Designing a minibinder for a Hungatella PadR family transcriptional regulator

Target sequence: MKYNKELLKGTTPMLVLTLLSTKDMYGYEIIKKMEEISNYSLSVKQGSLYPILHNLEEDGCLVAYWEETNSDRKKKFYHITDLGLKKLDYLINEWNHYSESIYSVINRKKIYD

Starting binder sequence: MKMSDLTDNDDIIAVQKRVIARLEREYPDDELARALVDFLKAAISNEMTPEQFDEVVNSPYFDALMRLLYAVADEELQ

Predicted starting complex, target first:
């Protein structure tokens, strides 16, 4: 199932930070985990993830390090910082407030029908 | 800052396409520019392998590529 892109606009940083709040991950791992947790209803394209991760790192919300996983090939892992956790809390609270506002309108319409 | 506004997939693709056009126009025979163009095309088509993903983030040119994307995105907002 694919959602309307306008409904999902701007949510990717919140979702990425949420995943990284559970453990450190490399970029492809973030994509896989997001799909698995959402039962494949959400995804972030690989070509879009790079700029988002770089921006979060530039803002101090993530730090990166390289680690070997299965071979001599190194992978860039991301770790959420305390600043990143504060940003995540802010984004989640903003989303919750937004969602509550939307439901207030929807439920008011149903009440008066 | 302006990169923080670039979180939508369609907006990112538009900027990537403009970077491709600029690299092809200004650096048609440069090997690094060709490699960056090939990468950006794979990113746009969502056909990037895990190995290509790793190559990009491990590249010594990753930061420069991102700064080029920032610069092109900033030009669009003016």
């Amino acid at each position: 199932m694919k959602y309307n892109k306008e409904l999902l606009k701007g949510t990717t940083p919140m979702l990425v930070l949420t995943l990284l709040s559970t453990k450190d991950m490399y970029g492809y791992e973030i994509i896989k985990k997001m799909e698995e947790i959402s039962n494949y209803s959400l995804s972030v394209k690989q070509g879009s993830l790079y700029p988002i991760l770089h921006n979060l790192e530039e803002d101090g919300c993530l730090v990166a390090y390289w680690e070997e996983t299965n071979s001599d090939r190194k992978k860039k892992f991301y770790h959420i910082t305390d600043l990143g956790l504060k940003k995540l809390d802010y984004l989640i609270n903003e989303w919750n407030h937004y969602s509550e506002s939307i439901y207030s309108v929807i439920n008011r319409k149903k009440i008066y029908d | 800052m302006k990169m923080s506004d670039l979180t939508d997939n369609d907006d990112i693709i538009a900027v990537q396409k403009r970077v491709i056009a600029r690299l092809e126009r200004e650096y048609p025979d440069d090997e690094l520019a060709r490699a960056l163009v090939d990468f950006l095309k794979a990113a746009i088509s969502n056909e990037m392998t895990p190995e290509q993903f790793d190559e990009v983030v491990n590249s010594p040119y990753f930061d420069a590529l991102m700064r080029l994307l920032y610069a092109v995105a900033d030009e669009e907002l003016q």

All structures here are computed, and the effects on binding are estimates from them, untested by experiment.

Each design is made from and compared with the template, the best binder so far, which at first is the starting sequence. Does D8Q/M66T compromise binding? Yes, it is predicted to. In the template, the binder's loop residue Asp8 rests against target Lys9, while Met66 in helix 4 lies on target Tyr50, Pro51 and His54. Losing a negative charge or shortening a greasy side chain could each be costly, but the variant cannot be placed reliably, and neither swap can be singled out.

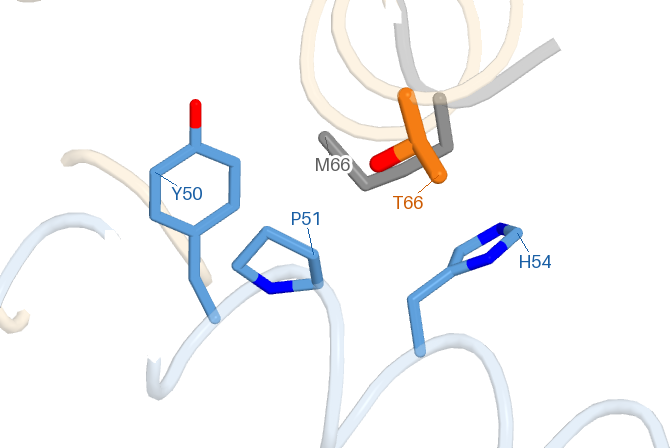
M66T beside target Tyr50, Pro51 and His54, with the old side chain in gray, the new one in orange and target residues in blue. Each close-up shows one of several predicted models, with close polar atoms joined by dashes; the description keeps to bonds found in a majority of the models.

Would the L32D/D54L design bind more weakly than the template, or more strongly? Much more weakly, by prediction. Binder Asp54 in helix 3 forms a salt bridge with target Lys75, which leucine cannot do. Leu32 in helix 2 has no lasting contact with the target, so a charge there might instead disturb the binder's own fold. No dependable bound structure emerges to separate these possibilities.

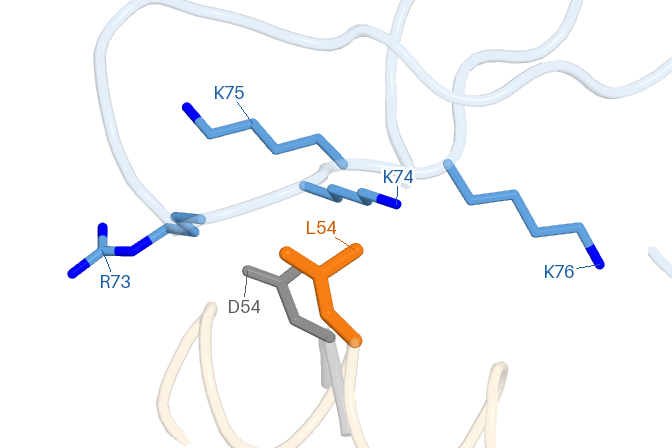
D54L with target Arg73, Lys74, Lys75 and Lys76.

Is Y70T a neutral change for binding? Yes, it is predicted to be. Tyr70 in binder helix 4 lies against target His54 and hydrogen bonds to it, whereas the shorter threonine makes no consistent contact. Binder Asp63 also loses its bond to His54 but escapes the like charge of target Glu58, which may offset the losses. The template stays.

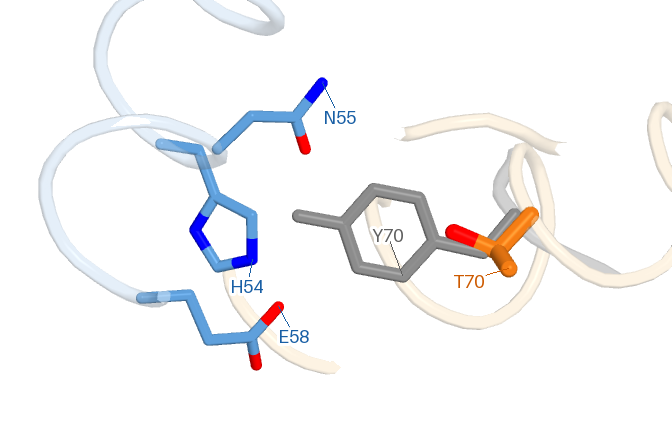
Y70T with target His54, Asn55 and Glu58.

Does I12M/F53Y compromise binding? No, the prediction roughly matches the template, which is kept. In binder helix 1, Ile12 touches target Ser48, while methionine reaches Pro51 instead. In helix 3, tyrosine keeps Phe53's contacts with target Gly27, Gln46 and Tyr50, though not Leu49. Both swaps preserve the general character of the side chain, which may be why little changes.

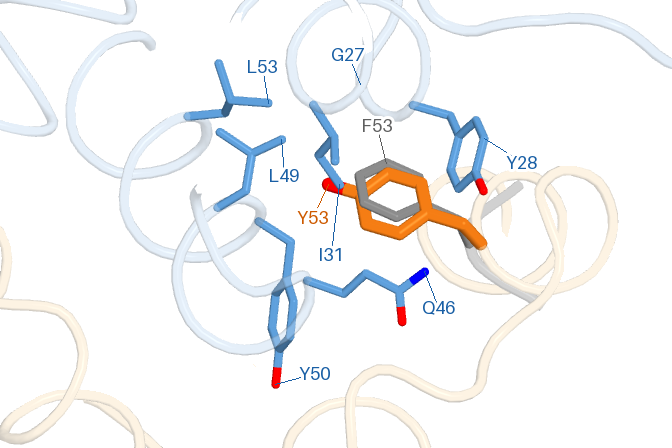
F53Y among target Gly27, Tyr28, Ile31, Gln46, Leu49, Tyr50 and Leu53.

Would the Y61N design bind more weakly or more strongly? Far more strongly, according to the prediction, and it becomes the template. Neither tyrosine nor asparagine at this binder loop position holds a contact with the target, so the effect appears indirect. Elsewhere, binder Asp8 and Asp11 gain salt bridges to target Lys9, Ser4 bonds through its backbone to target Asn55, and Asp63 moves away from target Glu58. Asparagine may suit the turn into helix 4 and let the binder settle differently.

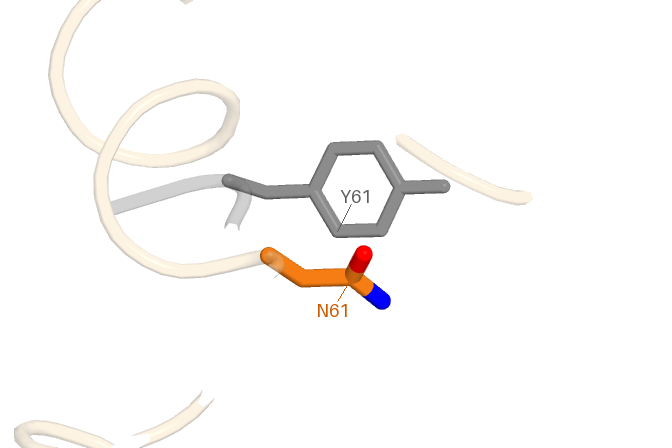
Y61N, with no target residue near enough to be drawn.

Is D8P neutral for binding? No, it is predicted to be very detrimental. Binder Asp8 now pairs its charge with target Lys9, and proline touches that lysine without the salt bridge. Binder Asp11 loses its bridge too, and Ile12 comes off target Pro51. Proline both removes a charge and restricts the backbone, and either could unsettle the approach to helix 1.

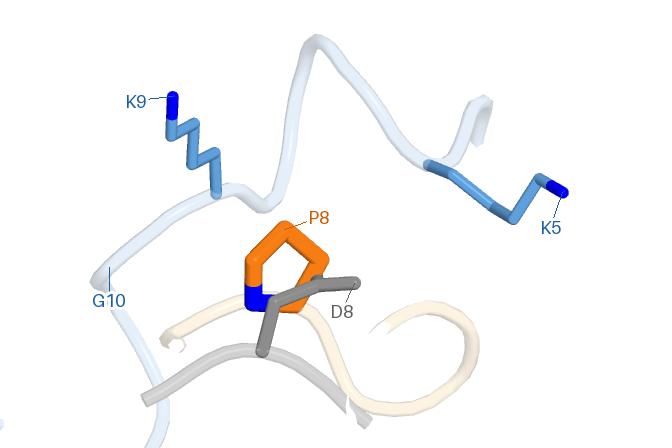
D8P with target Lys5, Lys9 and Gly10.

Does Y70Q compromise binding? Yes, in the model it does. In this template, binder Tyr70 lies on target His54 and Asn55 and hydrogen bonds to Asn55 and the Pro51 backbone. Glutamine only grazes His54 and Glu58, and the distant bridge from binder Asp8 to target Lys9 disappears. Since threonine was tolerated on the earlier template, loss of the ring may not be the whole explanation.

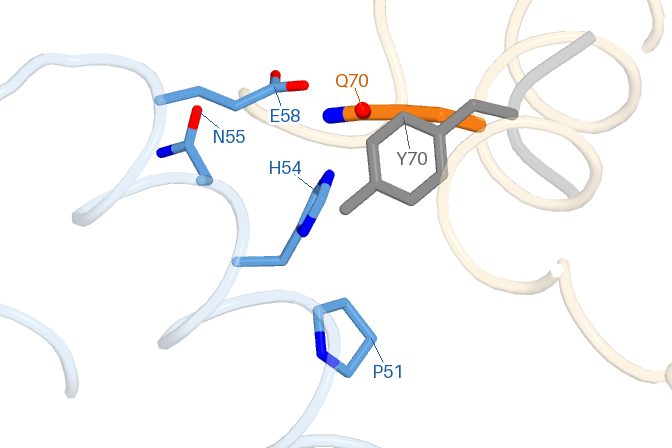
Y70Q with target Pro51, His54, Asn55 and Glu58.

Would the P50A/V57F design bind more weakly or more strongly? More strongly, the model suggests, and both swaps enter the template. In binder helix 3, alanine keeps Pro50's contact with target Tyr28. Val57 hardly reaches target Lys76 and Tyr78, whereas phenylalanine settles against Tyr50 and Lys76, plausibly filling spare room. Binder Asp10 also gains a salt bridge to target Lys45. The ring is an appealing explanation, but the credit belongs to the pair.

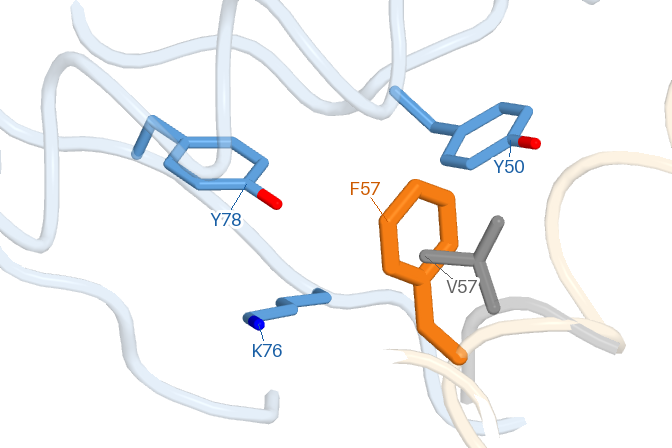
V57F with target Tyr50, Lys76 and Tyr78.

Is N46D/E51S neutral for binding? Yes, by prediction, so the template stands. Aspartate in the binder loop does what Asn46 did, touching target Lys45 and Gln46 and bonding to the Gln46 backbone. Serine in helix 3 gives up Glu51's salt bridge to target Arg73, and the bridge from binder Asp10 to target Lys45 also goes. These charge pairs may be worth little, as is common where water competes for them.

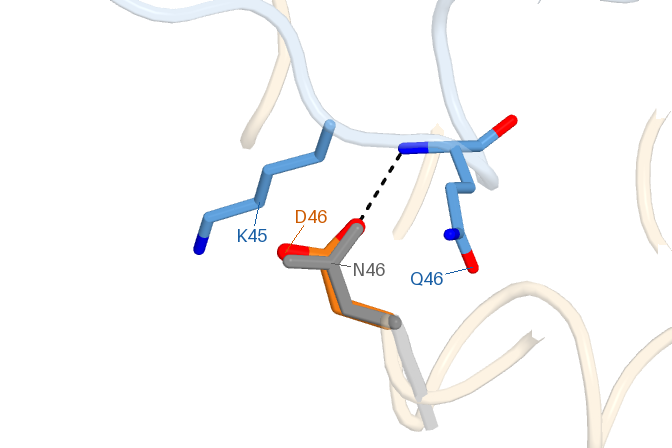
N46D with target Lys45 and Gln46.

Does I44N/D54I compromise binding? No, it is expected to match the template and is not adopted. Position 44 in binder helix 2 only brushes target Gly47 with either side chain. Asp54 touches target Tyr26, bonds to the Tyr28 backbone and bridges to Lys75, while isoleucine lies along Arg73 and Lys75, perhaps using their nonpolar stems. Aspartate thus seems dispensable, which casts suspicion on L32D in the earlier L32D/D54L design without proving it responsible.

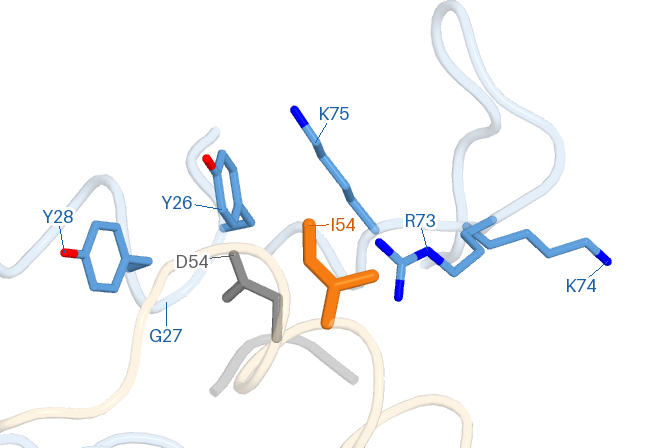
D54I with target Tyr26, Gly27, Tyr28, Arg73, Lys74 and Lys75.

Would the A50L design bind more weakly or more strongly? More weakly, most likely, going by the model. Alanine and leucine both rest on target Tyr28, so the added bulk finds no new partner, and the backbone bond from binder Ser4 to target Asn55 is lost. The start of helix 3 may prefer a compact residue, though the local contacts do not explain the decline.

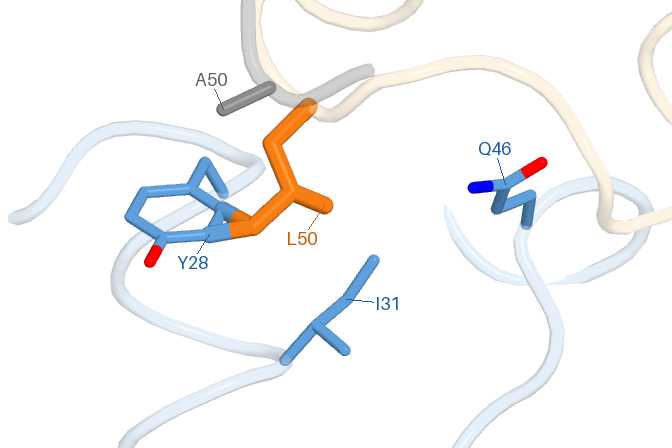
A50L with target Tyr28, Ile31 and Gln46.

Is Q16K/N58D neutral for binding? No, the predicted harm is large. Gln16 in binder helix 1 hydrogen bonds to target Tyr50 and the Gly47 backbone, and Asn58 in helix 3 bonds to target Trp66 and the Lys74 backbone. Each swap replaces a neutral amide, able to both donate and accept hydrogen bonds, with a charged group. That could spoil either site, but the model finds no trustworthy arrangement of the complex to show which.

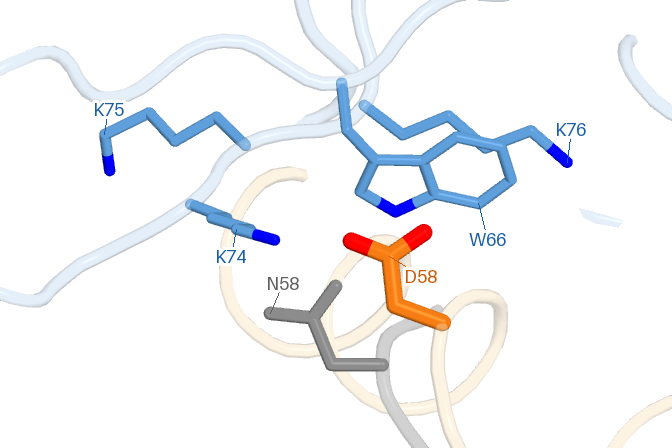
N58D, laid onto the template's pose, with target Trp66, Lys74, Lys75 and Lys76.

Does D11S/F53A compromise binding? Yes, severely, according to the prediction. Binder Phe53 nestles among target Gly27, Tyr28, Ile31, Gln46 and Leu49, while alanine only skims Tyr50, probably leaving a hollow. Serine in helix 1 loses Asp11's salt bridge to target Lys9, and the bridges made by binder Asp8 and Asp10 go as well. Packing and charge pairing suffer together, so their shares are unknown.

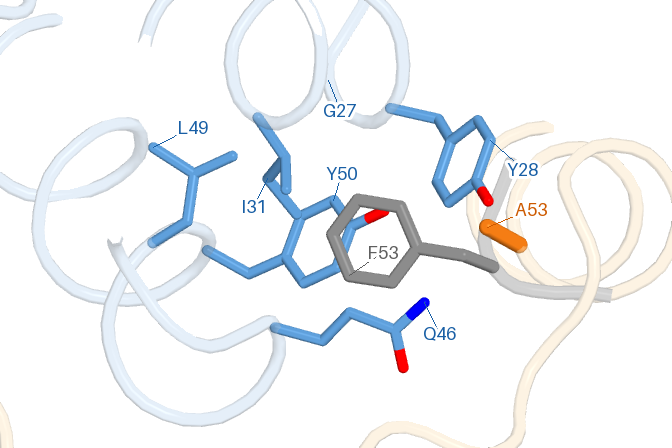
F53A among target Gly27, Tyr28, Ile31, Gln46, Leu49 and Tyr50.

Would the M48L/F57V design bind more weakly or more strongly? The model expects weaker binding. Leucine in the binder loop keeps Met48's backbone bond to target Gln46 but no longer packs against it. Valine still touches target Tyr50 and Lys76, though with less surface than Phe57, and binder Phe53 slips off target Ile31 and Leu49. This fits a benefit from the ring at position 57, although M48L could also be responsible.

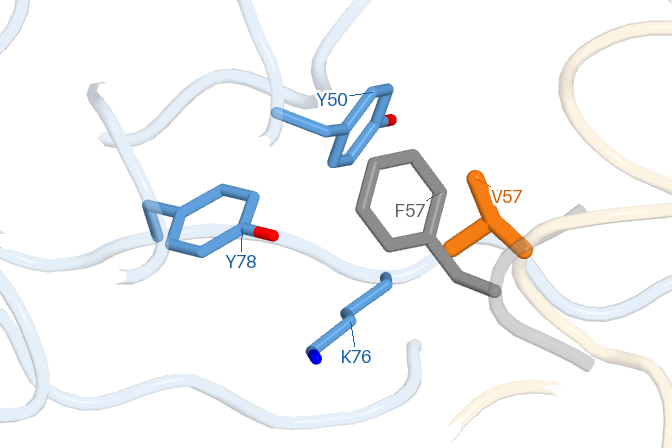
F57V with target Tyr50, Lys76 and Tyr78.

Is N9Q neutral for binding? No, it is predicted to be beneficial and joins the template. Asn9 in binder helix 1 touches and bonds to target Ser48. Glutamine keeps that bond, adds others to target Thr12 and the backbone of Ser43 and Lys45, and nestles against Thr12, Val44 and Lys45. An extra methylene apparently carries the same amide far enough to reach the polar groups of this target loop.

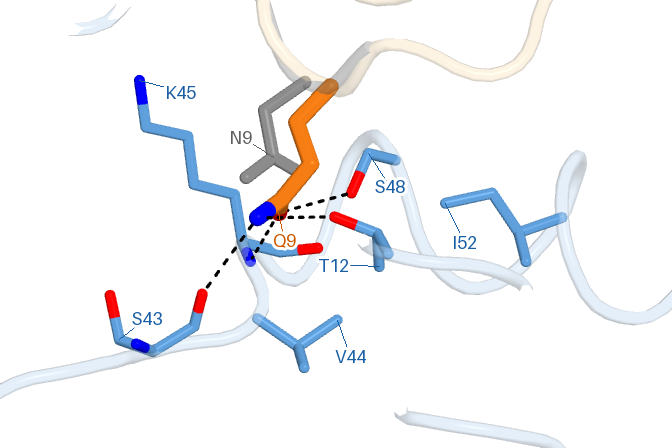
N9Q with target Thr12, Ser43, Val44, Lys45, Ser48 and Ile52.

Does F53Y on its own compromise binding? No, it is predicted to match the template, which is retained. Like binder Phe53, tyrosine sits against target Gly27, Tyr28, Ile31 and Gln46. It gains a hydrogen bond to the Gln46 backbone but loses packing on Leu49 and Tyr50. The trade looks even, suggesting that the ring matters more than the hydroxyl.

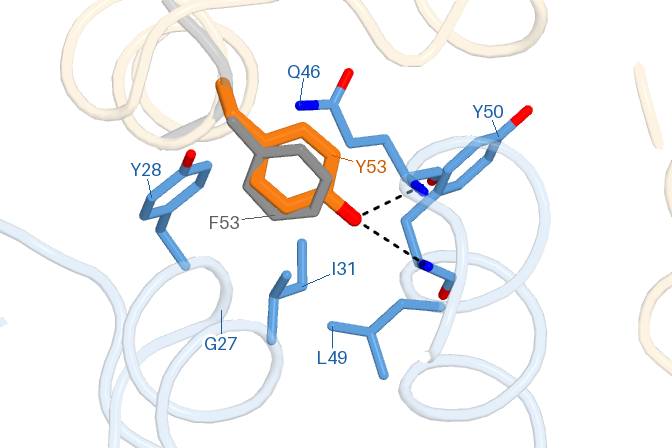
F53Y among target Gly27, Tyr28, Ile31, Gln46, Leu49 and Tyr50.

Would the F57Y design bind more weakly or more strongly? Probably neither, as the predictions are about equal, and Phe57 stays. Both binder rings lie against target Tyr50, Trp66 and Lys76, and tyrosine adds a hydrogen bond to Tyr78. That bond may only repay the cost of taking the hydroxyl out of water.

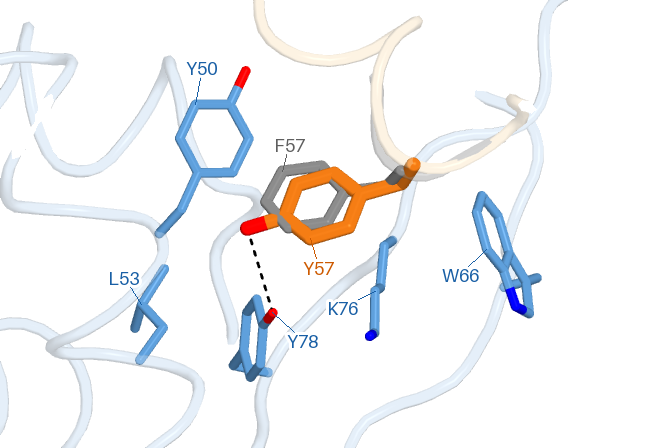
F57Y with target Tyr50, Leu53, Trp66, Lys76 and Tyr78.

Is Y70V neutral for binding? Yes, as modeled, and the template is unchanged. Valine gives up binder Tyr70's bonds to target Asn55 and the Pro51 backbone and only brushes His54. Together with the threonine result, this suggests that tyrosine's contacts are optional. They do not explain why glutamine fares worse than these short, branched residues.

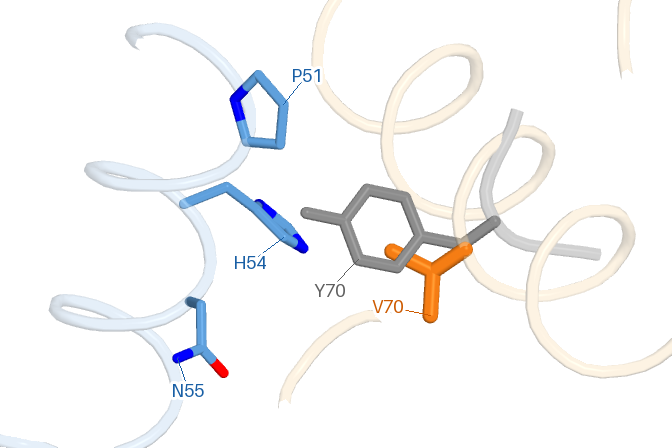
Y70V with target Pro51, His54 and Asn55.

Does Q16K/N46D compromise binding? Yes, the predicted loss is large. In the template, binder Gln16 bonds to the backbone of target Gly47, and Asn46 to that of target Gln46. The variant has no reliable placement to inspect. Still, N46D was tolerated alongside E51S, and both designs containing Q16K fare very poorly. Lysine is therefore the likelier cause, perhaps because it brings an unpaired positive charge against a lysine-rich target.

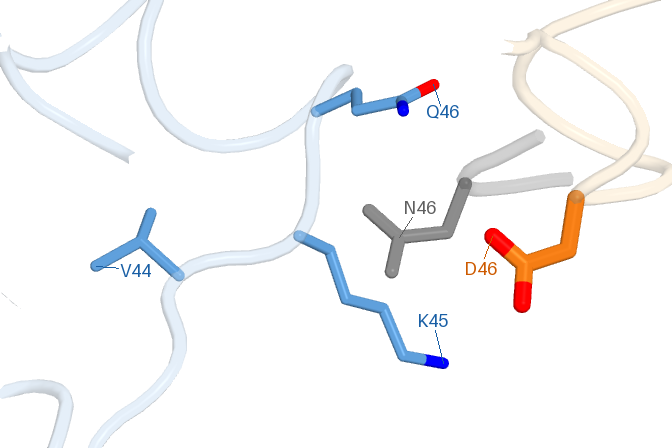
N46D with target Val44, Lys45 and Gln46.

The best design overall carries N9Q, P50A, V57F and Y61N. It has a confidently modeled interface and is predicted to bind far better than the starting binder.

Final binder sequence: MKMSDLTDQDDIIAVQKRVIARLEREYPDDELARALVDFLKAAISNEMTAEQFDEVFNSPNFDALMRLLYAVADEELQ

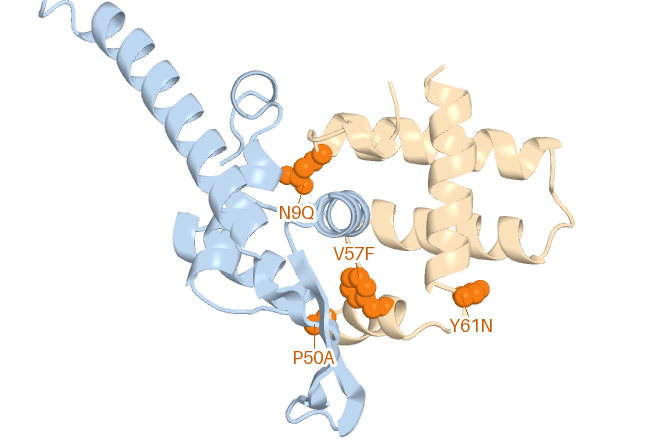
The whole final complex, with the target in pale blue, the binder in pale orange and side chains that differ from the start as orange spheres.

For this target, the predictions favor aromatic rings at binder positions 53 and 57, the first among target Gly27, Tyr28, Ile31, Gln46 and Leu49, the second against target Tyr50, Trp66 and Lys76. Phenylalanine and tyrosine serve about equally. They also favor neutral amides in helix 1, with binder Gln9 reaching the target loop from Ser43 to Lys45 and Gln16 bonding to the target's Gly47 backbone. Acidic binder residues at 8 and 11 complement target Lys9. Binder position 50 does better with alanine than leucine, and asparagine at 61 brings a large predicted gain without a direct contact. Binder positions 46, 51, 54 and 70 appear more forgiving.

The predictions argue against proline at binder position 8, leucine at 50 and glutamine at 70. On the less direct evidence of paired swaps, they also discourage lysine at 16, aspartate at 32 and smaller side chains at 53, 57 or 66.